# Minibinder design against an HPr family phosphocarrier protein

The target is an HPr family phosphocarrier protein from the Bacteroidota/Chlorobiota group.

Target sequence: MIEKMVTVGLVAGLHARPSAALVREASKFDSELTLELYGFEVNGKSILGIMTLAAVEGAEIKLICEGTDEQAMMDHLVDQFERNFYLEEA

Starting binder: MTLEELLEIAKEKKLSVEELAEVIKKNLTVSEAIEILEEIEEKMSEDELFEILEKMKKKFEPYLSKSPSYKEMRENNIRLMAAAILVYLAAQ

Here is the predicted structure of the unmutated complex.
């Protein structure tokens, strides 16, 4: 199990499109993913779960990865957060 | 209250998203509302959910941004998510 903090860089926060992107990217890996914000934990492979965090721009989220490919998943997701999931914001 | 009971109320009384969110607030805990959302996710496609939730966010973002605390904002967001999806389902 490994943990790391990431920041939401998207102006509109973790709304439906970036939440779906996060799930899509996390689902490439076998490890479990948990997101934690202000003590609320959600399944990182659930779109609706992620959206219940209501994470806004600047929110600092703890990623918790546990499994055989946990480090690879963590490295990938950190890159996704740094790049705002490669999404353009209008 | 169950998912089916909420759907029946929404359909019978033709409730708006706001009205159903109020029913949810009065009758369910936040944890129970999250359980409703988990049940919904198992039954609906991502494309349907995206359309509903993008419209909800656009409509209710000004309301949510005025919430007095993160906790209250999060709780209202959860209720509005569930209500928006259930109003959509009740109209099918």
């Amino acid at each position: 199990m490994i943990e790391k903090m990431v920041t939401v860089g998207l102006v509109a926060g973790l709304h439906a499109r970036p939440s779906a992107a996060l799930v899509r990217e996390a689902s490439k890996f076998d490890s479990e993913l948990t997101l934690e914000l202000y003590g609320f934990e959600v399944n990182g492979k659930s779109i609706l779960g992620i959206m219940t965090l209501a994470a806004v721009e600047g929110a600092e989220i703890k990623l918790i990865c546990e499994g055989t490919d946990e480090q690879a998943m963590m490295d990938h997701l950190v890159d996704q957060f740094e790049r705002n999931f490669y999404l353009e914001e209008a | 209250m169950t998912l089916e009971e909420l759907l029946e109320i929404a359909k019978e009384k033709k409730l708006s998203v706001e009205e159903l969110a109020e029913v949810i607030k009065k009758n369910l805990t936040v944890s129970e509302a999250i359980e409703i959302l988990e049940e919904i996710e198992e039954k609906m496609s991502e494309d349907e959910l995206f359309e509903i939730l993008e419209k909800m966010k656009k409509k209710f973002e000004p309301y949510l941004s005025k919430s007095p605390s993160y906790k209250e904002m999060r709780e209202n967001n959860i209720r509005l998510m569930a209500a928006a999806i259930l109003v959509y389902l009740a109209a099918q």

All structures and outcomes here are predictions from a structural model, plausible but untested by experiment.

## The surface around target L48, T52 and F40

Trial 1 makes L37V, F50I and Y70V in the starting binder, the first reference. Binder L37 touches target L48, F50 covers target A16 and A20, and Y70 lies against target L37, Y38 and F40 while hydrogen bonding to the target L53 backbone. Predicted binding is reduced, so the edits are dropped. V37 keeps its contact, but I50 reaches only target A20 and V70 only target Y38. Losing the tyrosine's ring and hydroxyl may matter, though no edit is isolated.

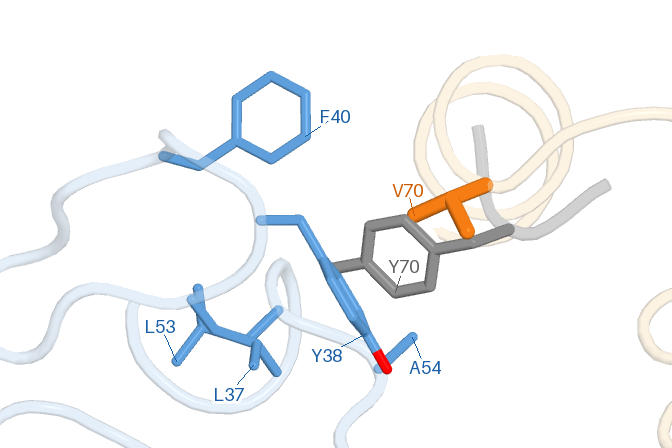
Y70V beside target L37, Y38, F40 and L53, with the old side chain gray, the new one orange and target residues blue. In every panel, a dashed line is a polar contact in that particular model; a bond that most other predictions lack is treated as absent in the text.

Trial 2 combines I40F and L49S. Binder I40 grazes target L48, and L49 rests against it. The pair is expected to hurt. The phenylalanine finds no lasting partner, and although S49 still meets target L48, binder L37 loses that contact and binder E41 loses its bond to the target I47 backbone. The edits may disturb the packing that positions these neighbours.

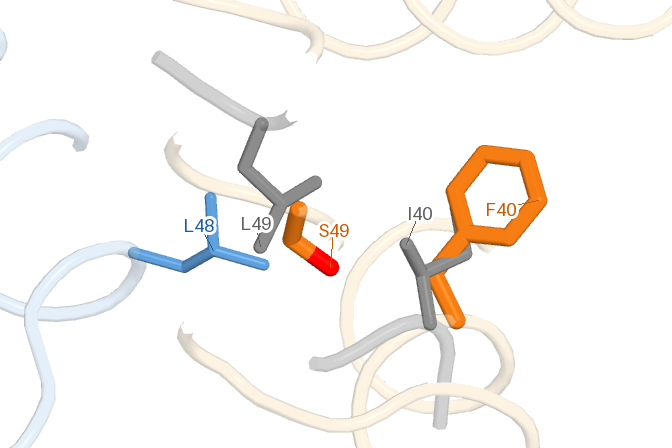
L49S and I40F near target L48.

Trial 3 makes I78Q in helix 5, where the isoleucine sits against target T52. Predicted affinity decreases sharply. Q78 still touches T52, but the binder shifts, and its Y70 and R74 lose their hydrogen bonds to the target backbone. A compact nonpolar side chain here probably helps seat the helix.

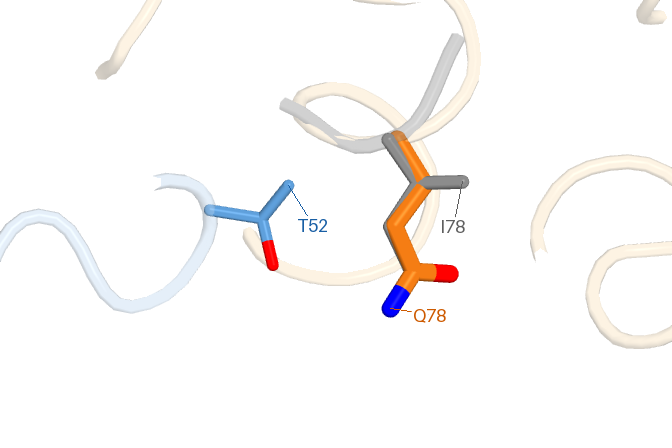
I78Q at target T52, with the old binder laid onto the new pose.

Trial 4 introduces L53Y, Y70W and R74W. Binder L53 touches target M51, while Y70 and R74 both meet target F40 and bond to the backbone of target L53 and T52, respectively. Together the edits are predicted to weaken binding greatly. Y53 adds target A16 and W74 still bonds to T52, but the backbone bonds from binder positions 70, 74 and 77 disappear. Extra aromatic bulk seems a poor substitute for them.

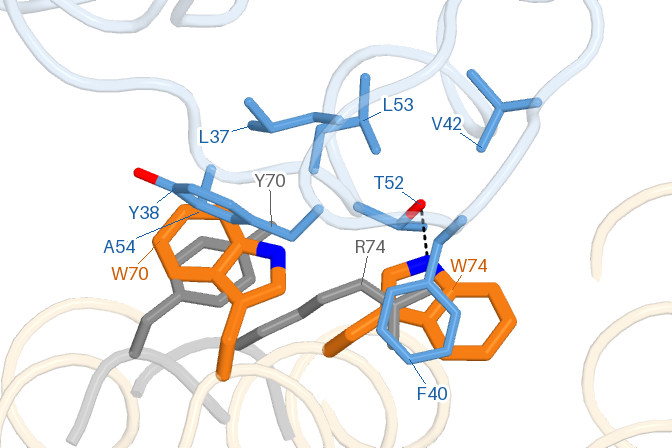
Y70W and R74W among target Y38, F40, T52 and L53.

Trial 5 pairs E41Y with M73W. Binder E41 hydrogen bonds to target S46 and the I47 backbone, and M73 touches target A54. Predicted binding is reduced. W73 bonds to the target A54 backbone and reaches V56, whereas Y41 only leans on target I47 and L48. A carboxylate suits the exposed backbone NH groups at the start of a helix, where I47 sits, so its loss is a plausible cause.

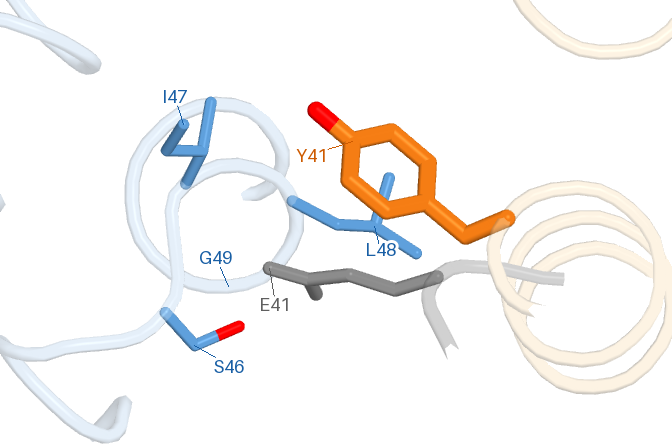
E41Y beside target S46, I47 and L48.

## Helix 4 and the patch around target H15, A16 and I47

Trial 6 makes K57R, still in the starting binder. The lysine touches target A12 and H15 and bonds to the A12 backbone. Predicted affinity increases, and this design becomes the reference. R57 retains only the H15 contact, so the contacts do not explain the gain. Its flat guanidinium group may sit better against the histidine ring.

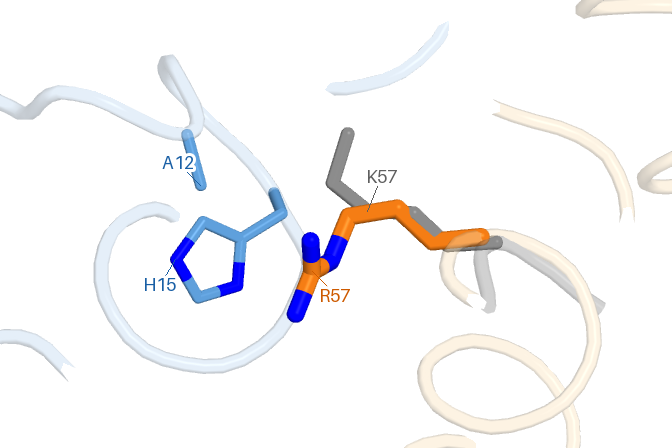
K57R beside target A12 and H15.

Trial 7 combines E46D and S67P. Binder E46 rests on target I47, and S67 lies in a loop with no lasting target contact. Predicted binding is improved, and both edits carry forward. D46 only brushes target V23 and I47, while binder L49 and L53 gain contact with I47 and binder E54 loses its bond to target H15. The shorter acid may let the leucines approach, or proline may stiffen the loop.

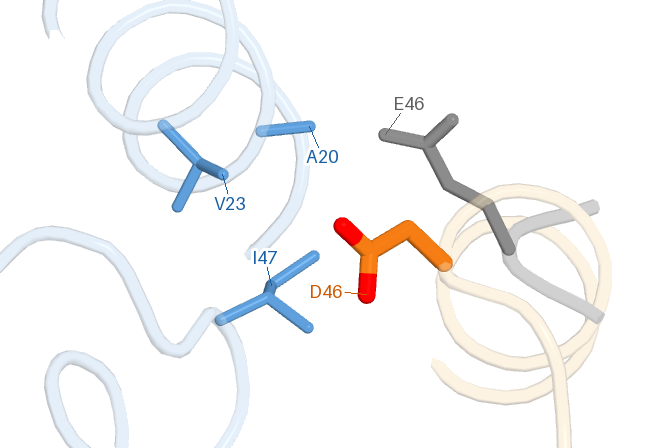
E46D near target A20, V23 and I47.

Trial 8 makes F50A and N76V. Binder F50 covers target A16, R17 and A20, while N76 in helix 5 has no regular target partner. The pair is expected to hurt badly. The binder cannot be placed with confidence, so there are no new contacts to interpret and neither edit can be singled out.

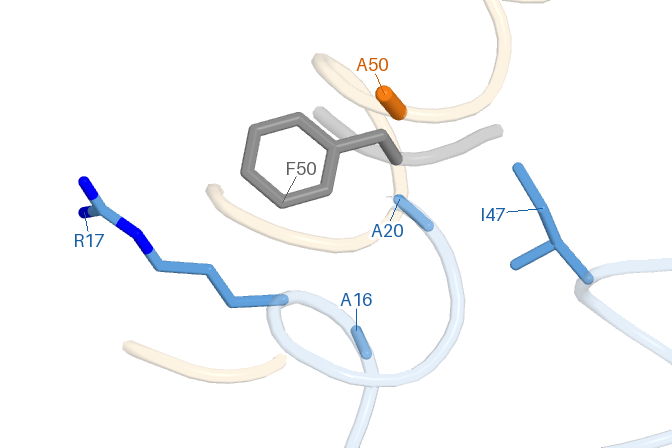
F50A with target A16, R17, A20 and I47.

Trial 9 applies L53A to a binder leucine that now touches target A16, I47 and L48. Predicted binding is strongly reduced. A53 meets only target M51, and binder L49 loses target I47. The leucine likely fills a hydrophobic space between target helices that a methyl group cannot span.

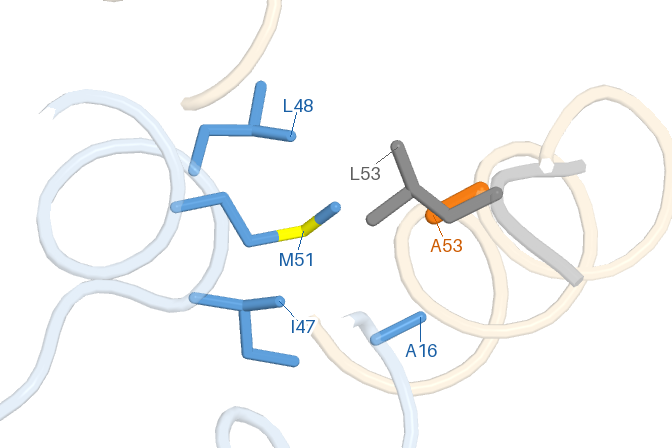
L53A among target A16, I47, L48 and M51.

## Helices 4 and 5 across target A20, T52 and A54

Trial 10 introduces D46W, R74F and M81F. Binder D46 grazes target V23 and I47, R74 touches target F40, L53 and A54 and bonds to the T52 backbone, and M81 lies on target M51 and T52. Predicted affinity decreases steeply. Every new ring finds partners: W46 meets target V23, R24 and I47, F74 reaches target V42, and F81 keeps the methionine's contacts. Phenylalanine cannot replace the arginine's hydrogen bond, which may be part of the cost.

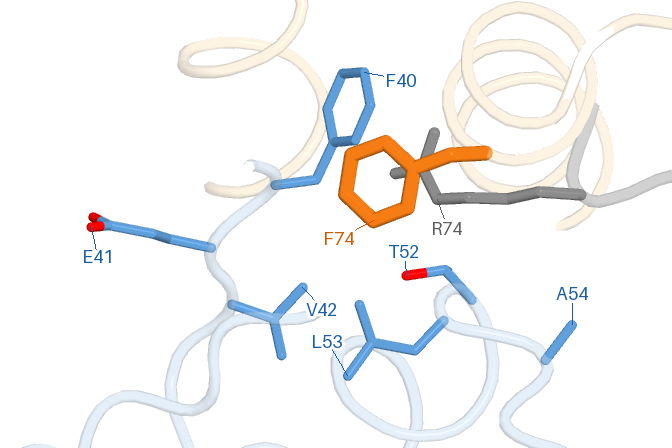
R74F beside target F40, V42, T52 and L53.

Trial 11 combines F50A with P68K and S69T. Binder F50 covers target A16, R17 and A20, and neither loop residue holds a target contact. The set is predicted to strengthen binding and becomes the reference. A50 hardly reaches the target, but binder E54 regains its bond to target H15 and D46 settles on target I47. Removing the ring may let helix 4 seat better. Given trial 8, the effect of F50A cannot be separated from its accompanying edits.

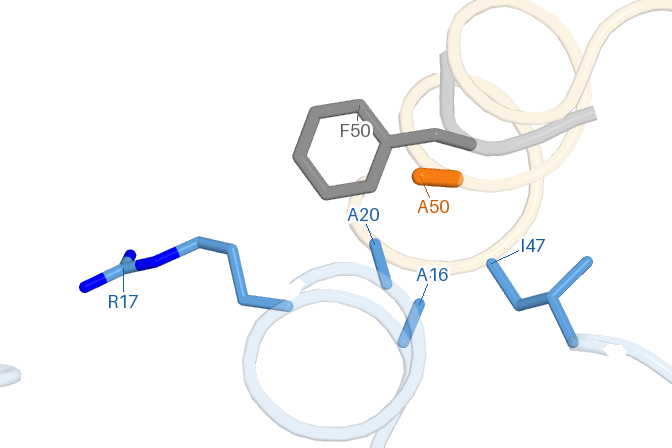
F50A facing target A16, R17, A20 and I47.

Trial 12 makes K58A and M73R. Binder K58 has no stable target contact, and M73 touches target A54. Predicted binding is reduced. R73 bonds to the A54 backbone, but binder R74 and E54 lose their bonds to the backbone of target T52 and A16, respectively. Adjacent arginines may interfere with each other, though K58A could contribute.

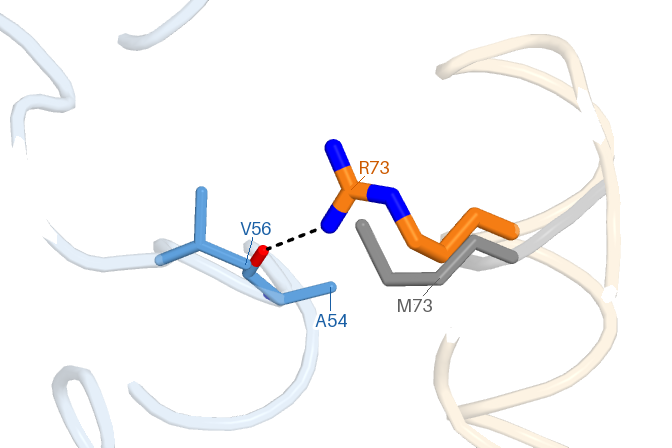
M73R near target A54 and V56.

Trial 13 brings together R57Q, R74L and I85M. Binder R57 touches target H15, R74 meets target F40 and bonds to the T52 backbone, and I85 rests on target L48. These edits are predicted to weaken binding severely, and no reliable bound arrangement emerges. As in trials 4 and 10, R74 is replaced alongside other residues, so its share of the loss is uncertain.

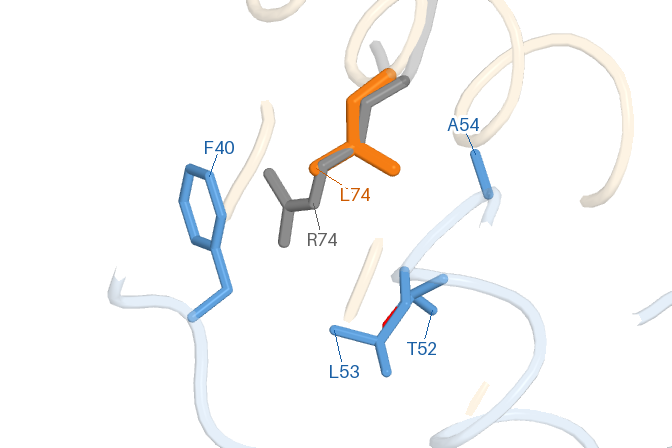
R74L near target F40, T52, L53 and A54, with the variant laid onto the earlier design's pose.

## The edges at target S46, H15 and Y38, and the supporting helices

Trial 14 makes E41K, L49F and Y70F. Binder E41 bonds to target S46 and the I47 backbone, L49 touches target L48, and Y70 bonds to the target L53 backbone. Predicted affinity decreases. F49 covers target I47 and L48, and F70 keeps the ring contacts with target L37, Y38 and F40. The hydrogen bonds from positions 41 and 70 are gone, however, which plausibly explains the decline.

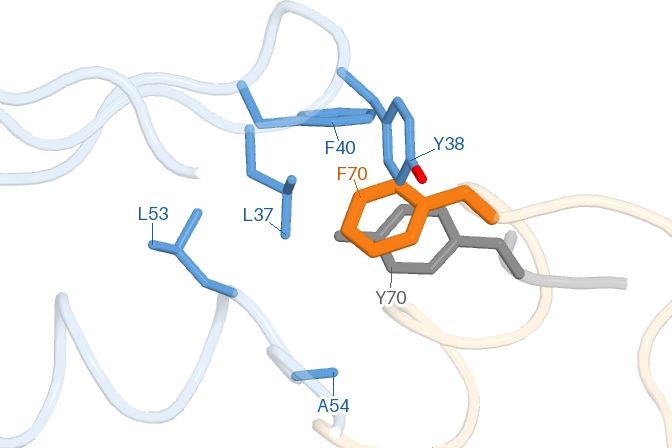
Y70F among target L37, Y38, F40 and L53.

Trial 15 returns to starting residues with D46E, A50F and R57K. Binder D46 touches target I47, A50 skims target A16, A20 and I47, and R57 lies on target H15. The reversal is expected to hurt. E46 keeps I47 and F50 again covers target A16, R17 and A20, but K57 has no lasting partner and binder E54 loses its bonds to target H15 and A16. This fits the idea that bulk at position 50 can compete with E54's bonding.

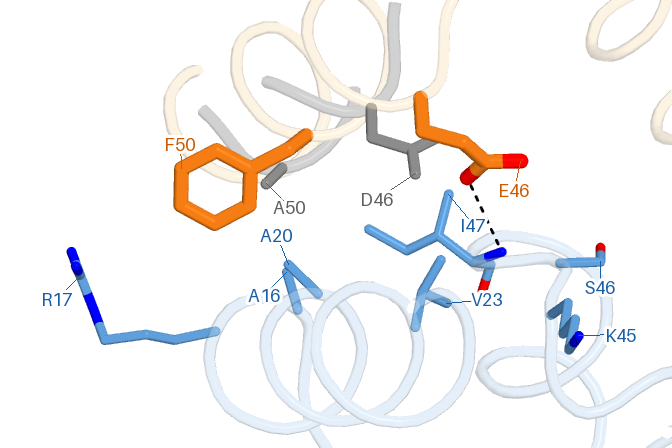
A50F and D46E near target A16, R17, A20 and I47.

Trial 16 combines E41D, A50Y and Y70R. Binder E41 bonds to target S46 and I47, A50 lightly meets the target A20 patch, and Y70 spans target L37, Y38 and F40. Predicted binding is greatly reduced. D41 retains only the S46 bond, and R70 touches and bonds to Y38 alone. Y50 gains packing while binder E54 again loses its H15 and A16 bonds. Shorter reach, added bulk and the lost ring could each contribute.

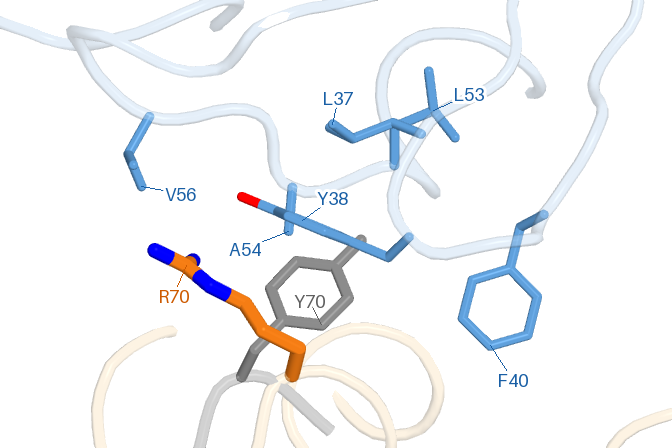
Y70R beside target L37, Y38, F40 and L53.

Trial 17 makes L3K in binder helix 1, where the leucine has no persistent target contact. Predicted affinity decreases markedly. K3 has no such contact either, so the interface offers no explanation. A charge here might disrupt the binder's own hydrophobic packing.

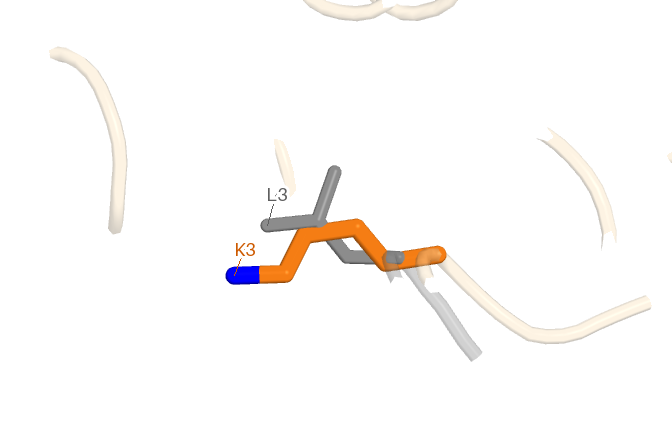
L3K with the old binder laid onto the new pose and no target residue close enough to draw.

Trial 18 makes Y70F alone, removing the hydroxyl that bonds to the target L53 backbone. The edit is predicted to weaken binding substantially. F70 keeps target Y38 and F40 but loses target L37 and the bond, and binder E54 slips from target H15 and R17. The hydroxyl probably helps orient the whole binder. The contacts do not explain why trial 14, which includes this edit, costs less.

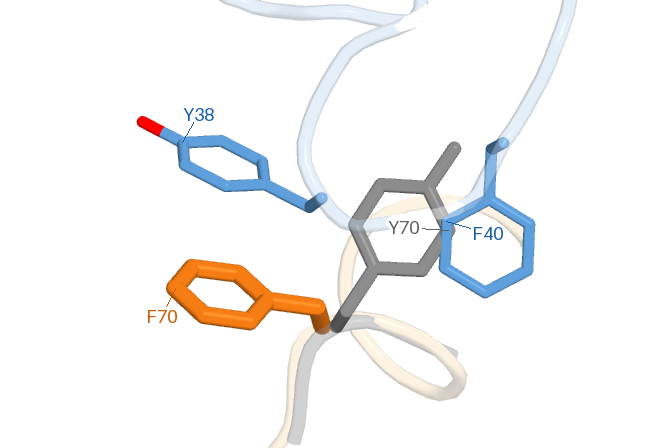
Y70F at target Y38 and F40, with the old binder laid onto the new pose.

Trial 19 pairs K26E with M73R. Binder K26 in helix 2 holds no target contact, and M73 rests on target A54. Predicted binding is reduced. Neither new residue finds a stable target partner, and binder R74 loses its bond to the target T52 backbone, as in trial 12. The repetition points toward M73R without isolating it.

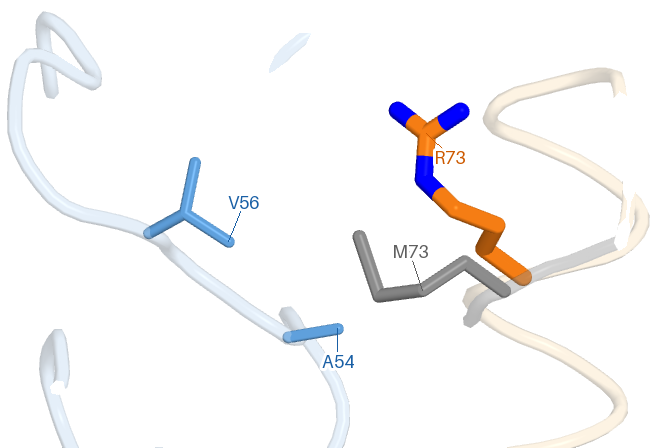
M73R beside target A54 and V56.

## The whole interface

The best design is the reference from trial 11, carrying E46D, F50A, K57R, S67P, P68K and S69T. Its predicted binding is much improved over the start, and its interface is modelled with confidence.

Final binder: MTLEELLEIAKEKKLSVEELAEVIKKNLTVSEAIEILEEIEEKMSDDELAEILEKMRKKFEPYLSKPKTYKEMRENNIRLMAAAILVYLAAQ

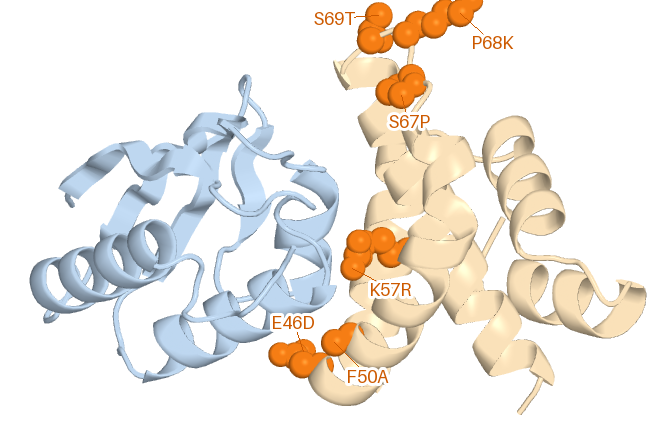
The final complex, with the target pale blue, the binder pale orange and side chains that differ from the start as orange spheres.

The predictions favor an aliphatic centre over target L48, M51 and T52, supplied by binder L37, L49, L53, I78, M81 and I85. Single edits support keeping leucine's size at 53 and a nonpolar side chain at 78.

Around that centre, they favor side chains that hydrogen bond to the target backbone: binder E41 to target I47, Y70 to target L53, R74 to target T52 and N77 to target M51. The evidence is clearest for tyrosine at 70. Near target H15, arginine is preferred to lysine at binder position 57, and E54 supplies further hydrogen bonds. Short side chains at 46 and 50 are favored in combination with the loop edits.

The predictions argue against trading these hydrogen bonds for aromatic bulk, replacing binder M73 with arginine, or putting lysine at binder position 3, even though that position lies away from the target.